# Mutating a nanobody against an ImmA/IrrE peptidase

The surface this nanobody covers spans two helical stretches, a short strand and neighbouring loops, mixing charged, polar and hydrophobic side chains. It belongs to an ImmA/IrrE family metallo-endopeptidase from Bacillota, possibly just one domain of it.

Target: MLVSLLSNEINEQDYLVEHNAKIIYKKLPKRIYGFVFRYRNICLIVINWNISKEKKKKTLLHEFAHIELSHLDKQKQLLEFSIENIEDEADRYIKFIID

Starting nanobody: QVQLQESGGGLVQAGGSLTLSCAVSGLTSDAYAVGWFRQAPGKEREFVAAITGILDSTYYTDSVKGRFTISRDNAKNTVFLQMNSLKPEDTAVYYCAALIYGYYTYYGNEKDYQYWGQGTQVTVSS

All structures here are predicted, and all binding verdicts are computed from them, not measured. Each round mutates the incumbent, the best design so far. Numbering runs sequentially along each chain, not by an antibody scheme, and residues are the nanobody's unless marked as the target's.

## T52I+Y104L

T52 in CDR2 hydrogen-bonds to target E12, and Y104 in CDR3 bonds to and lies against target Y25. Would T52I+Y104L give a firmer hold? No, a looser one is predicted, with no reliable binding arrangement. Both hydroxyls and an aromatic ring disappear together, so neither mutation can be singled out.

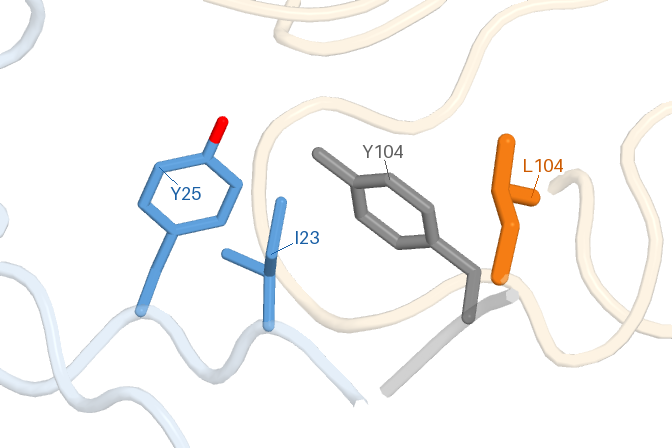
Y104L overlaid on the incumbent's pose near target I23 and Y25, with the old side chain gray, the new orange and target residues blue. Dashes in these pictures mark polar contacts in a single prediction; some don't hold up in repeat predictions, and the text doesn't count them.

## D30R+G108F

D30 in CDR1 hydrogen-bonds to the backbone of target K53, while G108 in CDR3 grazes target Q13. Is D30R+G108F a weaker or stronger partner? Weaker, the prediction says, and its placement is uncertain. Arginine may be repelled by the target's lysines, or phenylalanine may lack room.

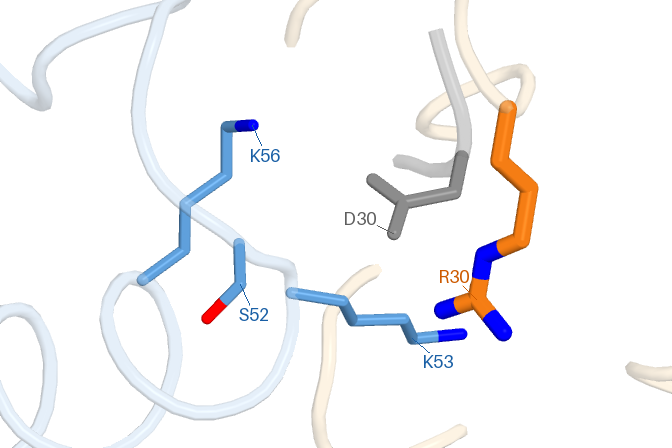
D30R overlaid on the incumbent's pose beside target S52, K53 and K56.

## D56T

D56 in CDR2 forms a salt bridge with target K53. Which way, if any, would D56T move binding? Downward, by prediction, leaving no dependable pose. Threonine removes a negative charge beside a lysine, a plausible cost.

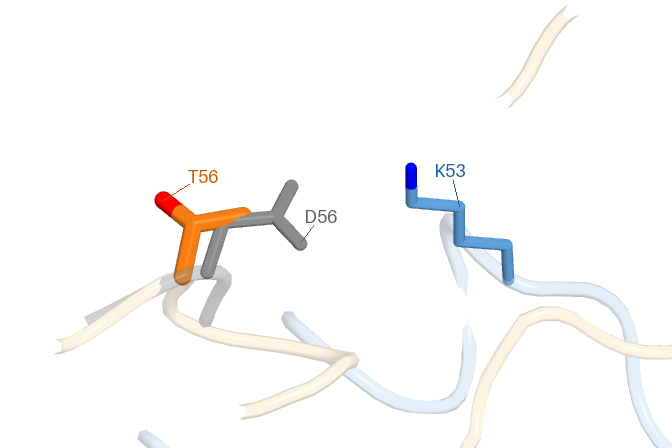
D56T and target K53.

## A31I

A31 in CDR1 rests against target K56. Would A31I tighten the grip? No, the modelled grip loosens and docking becomes uncertain. A branched side chain may crowd a spot that suits a methyl group.

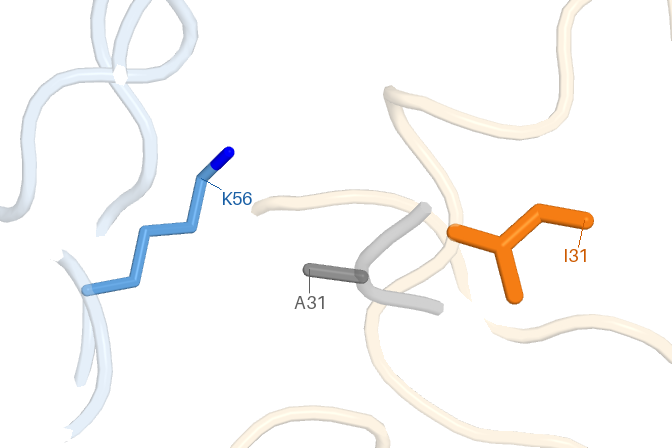
A31I overlaid on the incumbent's pose beside target K56.

## D30P

D30 lies against target K53 as well as bonding to its backbone. Does D30P make a weaker or stronger partner? Weaker, as computed, with no trustworthy pose. Proline cannot make that side-chain bond and may also distort CDR1.

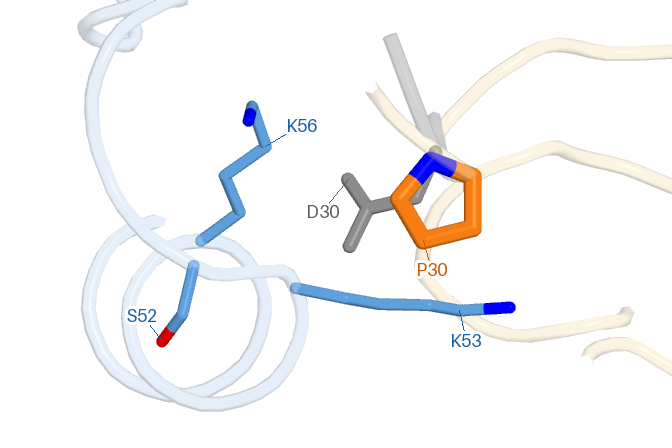
D30P near target S52, K53 and K56.

## I100L

I100 in CDR3 leans on target W49. Where would I100L take binding? Nowhere much, by prediction, so the incumbent stays. Leucine meets the same tryptophan, which apparently accepts either hydrophobic shape.

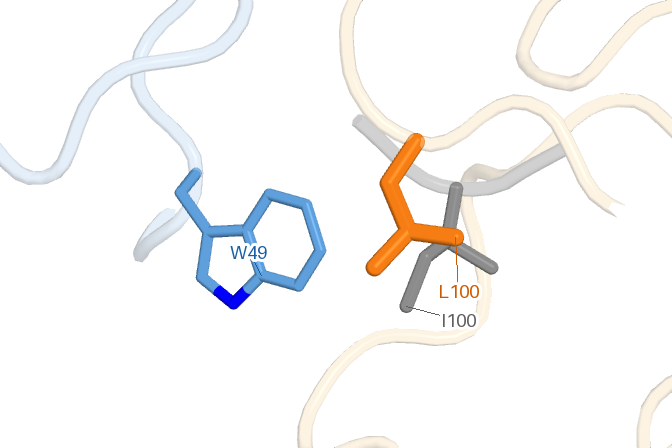
I100L and target W49.

## L55V

L55 in CDR2 nestles among target E12, K57, L60 and L61. Would the nanobody hold more firmly with L55V? No, less firmly in the model, which finds no convincing fit. Valine is probably too short to reach the target's leucines.

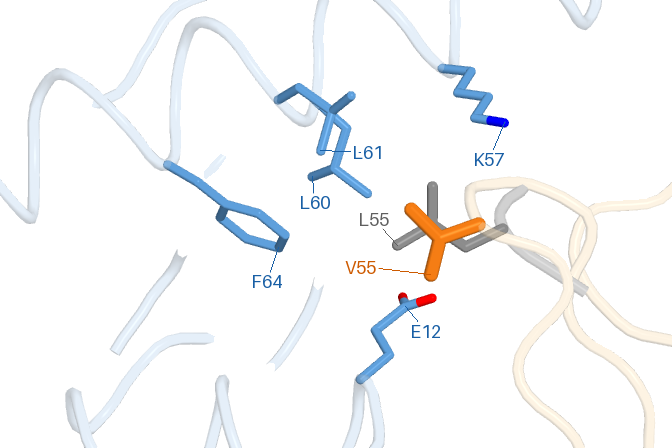
L55V among target E12, K57, L60, L61 and F64.

## D56V

D56 still pairs with target K53. Is D56V the weaker or stronger partner? Weaker, it appears from the prediction, and again without a settled pose. Valine and threonine both lack the charge and both branch near the backbone, so either feature could be responsible.

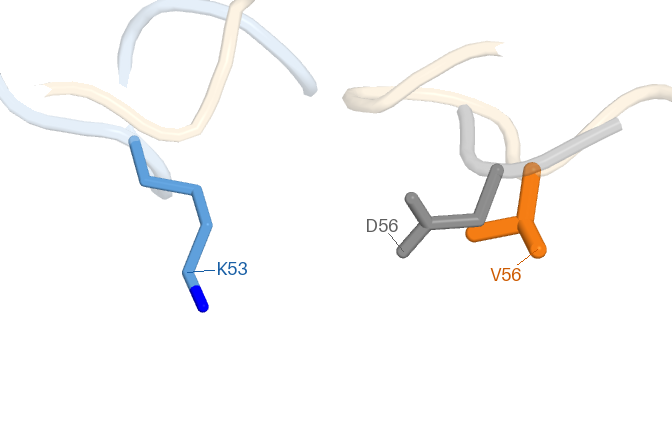
D56V and target K53.

## G108N

G108 only brushes target Q13. In what direction would G108N shift binding? Predicted binding stays about level, and the mutation is not kept. Asparagine also just skims that glutamine, suggesting a peripheral position, though Y106 picks up contact with target V17.

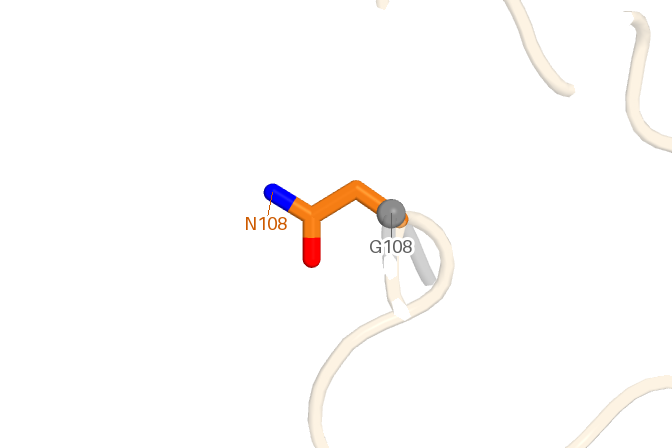
G108N, with no target residue close enough to draw.

## G53I+S57I

In CDR2, the backbone of G53 hydrogen-bonds to target K53, and S57 lightly touches target E12. Would G53I+S57I strengthen the hold? No, the computed hold weakens, with no clear pose. Two new branched side chains may overcrowd the loop, but this round cannot separate their effects.

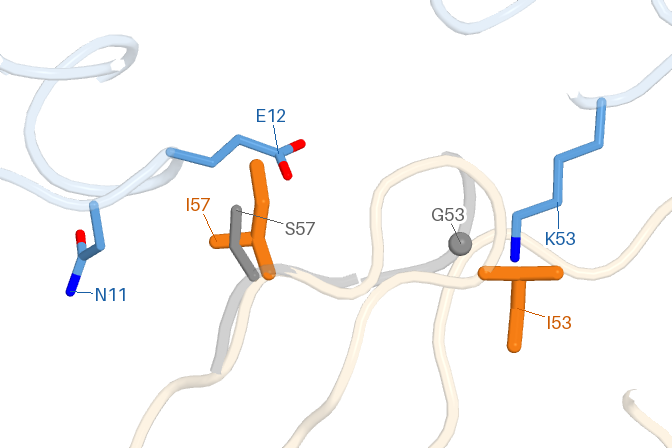
G53I and S57I overlaid on the incumbent's pose near target N11, E12 and K53.

## I54Y

I54 in CDR2 sits among target Y25, K56, K57 and L60. Does I54Y yield a weaker or stronger partner? Weaker, according to the model, which cannot place it with confidence. The hollow is probably too tight for a tyrosine ring.

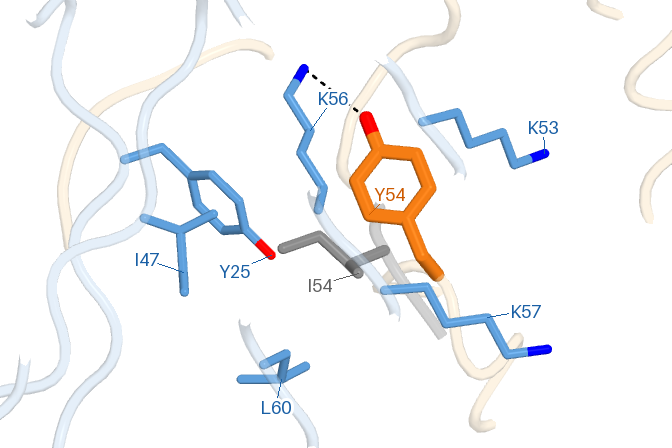
I54Y among target Y25, K56, K57 and L60.

## Y103Q+Y104F

In CDR3, Y103 lies on target K22 and I24, while Y104 bonds to and rests on target Y25. Which way would Y103Q+Y104F move binding? Upward, by prediction, making this the new incumbent.

Q103 retains contact with target I24. F104 lies against target I23 and Y25 and forms a backbone-to-backbone hydrogen bond with that isoleucine. The loop seems to fit the strand edge more closely, and the tyrosine hydroxyls look dispensable, though the credit belongs to the pair.

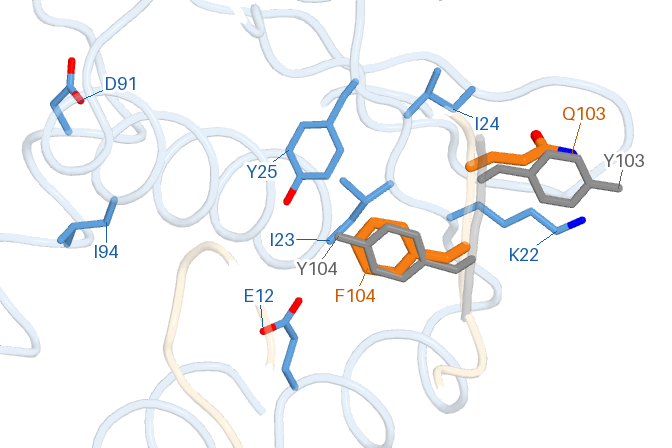
Y103Q and Y104F beside target K22, I23, I24 and Y25.

## I54L

I54 still occupies the hollow lined by target Y25, K56, K57 and L60. Would I54L grip more firmly? Yes, the model says, and it is carried forward.

Leucine keeps the same neighbours, while S57 now meets target E12 and hydrogen-bonds to its backbone. The different branching may let CDR2 settle better. The salt bridge from D56 to target K53 disappears, so it is apparently not essential in this design.

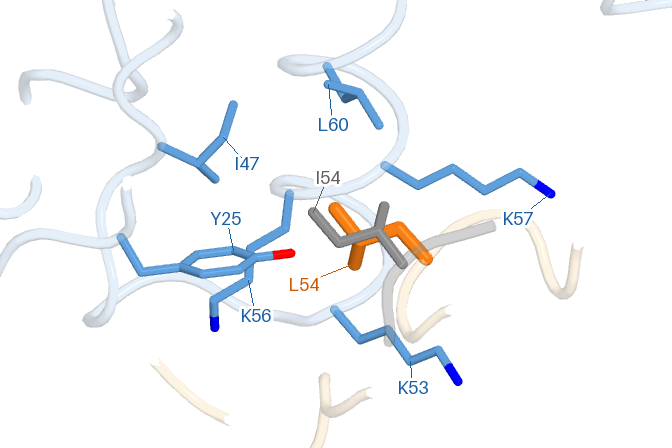
I54L among target Y25, K56, K57 and L60.

## T28R

T28 in CDR1 just grazes target W49. Is T28R a weaker or stronger partner? Weaker, as modelled. Arginine finds no lasting contact, and Y107 no longer lies against target E12. These changes offer little explanation, although extra positive charge may be unwelcome near the target's lysines.

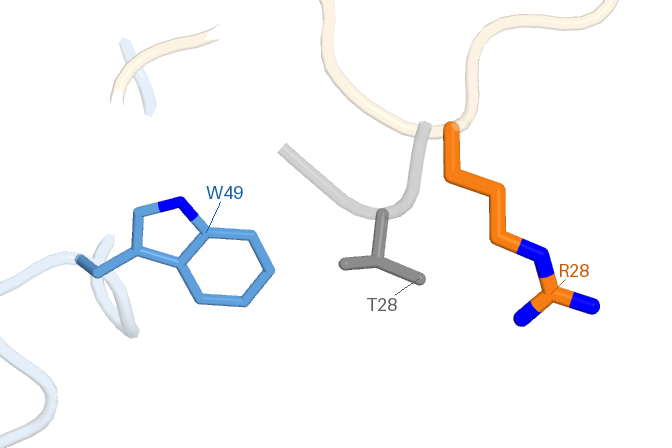
T28R and target W49.

## G53I

G53 meets target K53 through a backbone hydrogen bond. Where would G53I alone take binding? Upward, as computed, and it joins the incumbent.

Isoleucine lies against that lysine, and CDR1 rearranges its contacts. D30 leaves target K53 to touch target W49 and bond through its backbone to target Y25, while Y32 bonds to target E12. S29 loses target W49, and A31 loses target K56. The gain may come from this reseating. The earlier setback with G53I+S57I could reflect S57I or the older background.

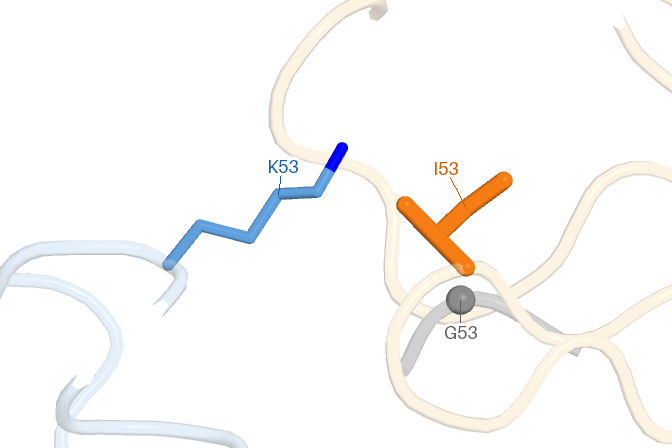
G53I and target K53.

## G102Y+G108N

G102 in CDR3 shares a backbone-to-backbone hydrogen bond with target Y25, and G108 skims target Q13. Would G102Y+G108N hold on more firmly? No, the predicted hold is far weaker.

Y102 keeps the backbone bond and reaches target W49, while N108 has no steady contact. CDR1 largely reverts: D30 returns to target K53, and Y32 loses its bond to target E12. Since G108N was neutral earlier, the tyrosine is the likelier cause, perhaps by displacing CDR1.

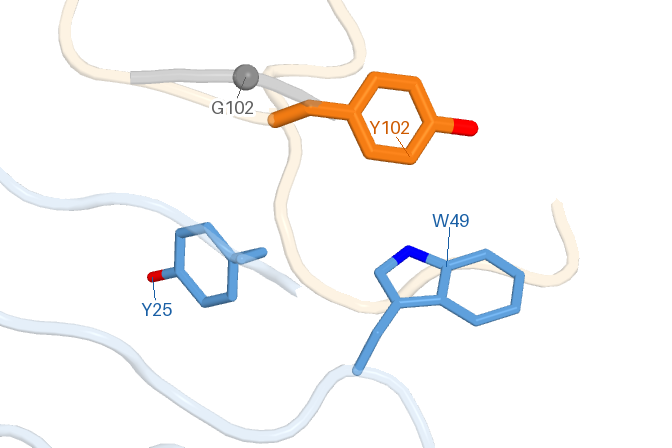
G102Y beside target Y25 and W49.

## Y59I

Y59 in CDR2 rests on target Q13. Does Y59I make a weaker or stronger partner? Stronger, the prediction indicates, and it is retained. Isoleucine touches both N11 and Q13 of the target, and Y107 gains contact with target L16. The smaller side chain may let the nanobody sit closer to this helix.

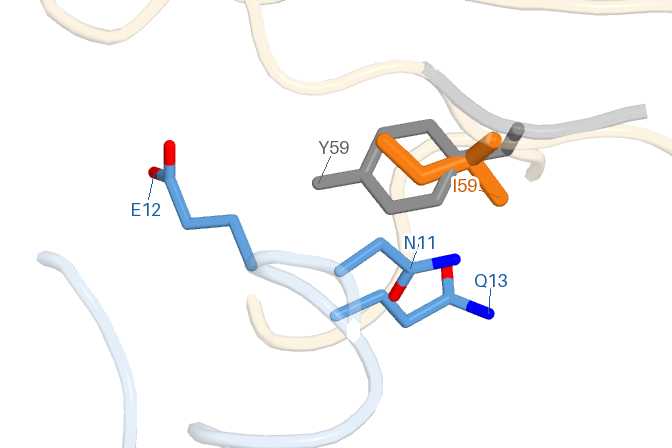
Y59I near target N11, E12 and Q13.

## G102L

G102 still bonds to the backbone of target Y25. In what direction would G102L move binding? Sharply downward, by prediction.

Leucine loses that bond and only brushes target I23. The backbone bonds from F104 to target I23 and from D30 to target W49 also go, as does Q103's contact with target K22. Together with the tyrosine variant, this suggests there is little room for a bulky side chain here.

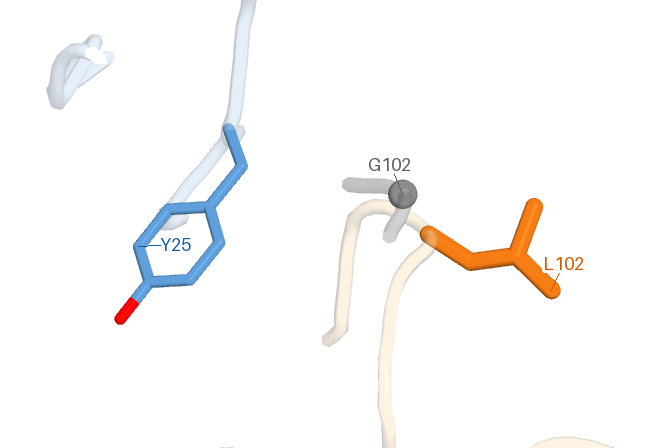
G102L and target Y25.

## The resulting design

The best design carries G53I+I54L+Y59I+Y103Q+Y104F. It is predicted to bind far better than the starting nanobody, with a confidently modelled interface.

Final nanobody: QVQLQESGGGLVQAGGSLTLSCAVSGLTSDAYAVGWFRQAPGKEREFVAAITILLDSTIYTDSVKGRFTISRDNAKNTVFLQMNSLKPEDTAVYYCAALIYGQFTYYGNEKDYQYWGQGTQVTVSS

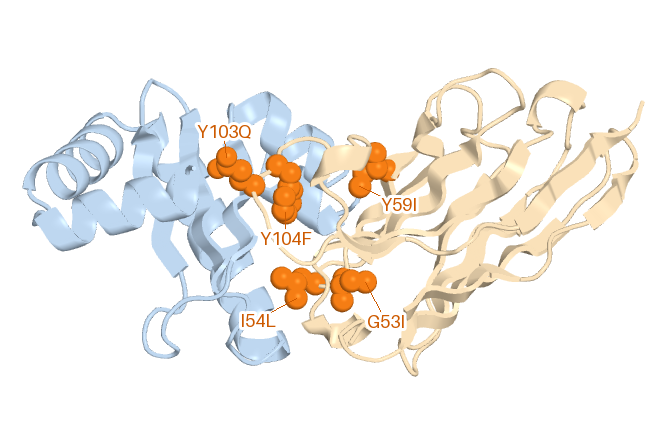
The final complex, with the target pale blue, the nanobody pale orange and side chains that differ from the start as orange spheres.

## What does this target want?

Along the target's strand, the predictions favor close backbone pairing: glycine at 102 against target Y25, and phenylalanine at 104 against target I23, tested together with glutamine at 103. On the helix bearing target K57, L60 and L61, they favor leucines at 54 and 55, with isoleucine at 53 beside them.

Target E12 collects hydrogen bonds from Y32, T52, S57 and Y107, which argues for keeping those hydroxyl-bearing residues. Nearby, isoleucine is preferred to tyrosine at 59. D30 ends up in a salt bridge with target K56, and target W49 accepts isoleucine or leucine at 100.

The predictions discourage bulk at 102, tyrosine at 54, valine at 55 and arginine at 28. In the starting design, they also disfavor proline at 30, isoleucine at 31, and threonine or valine at 56.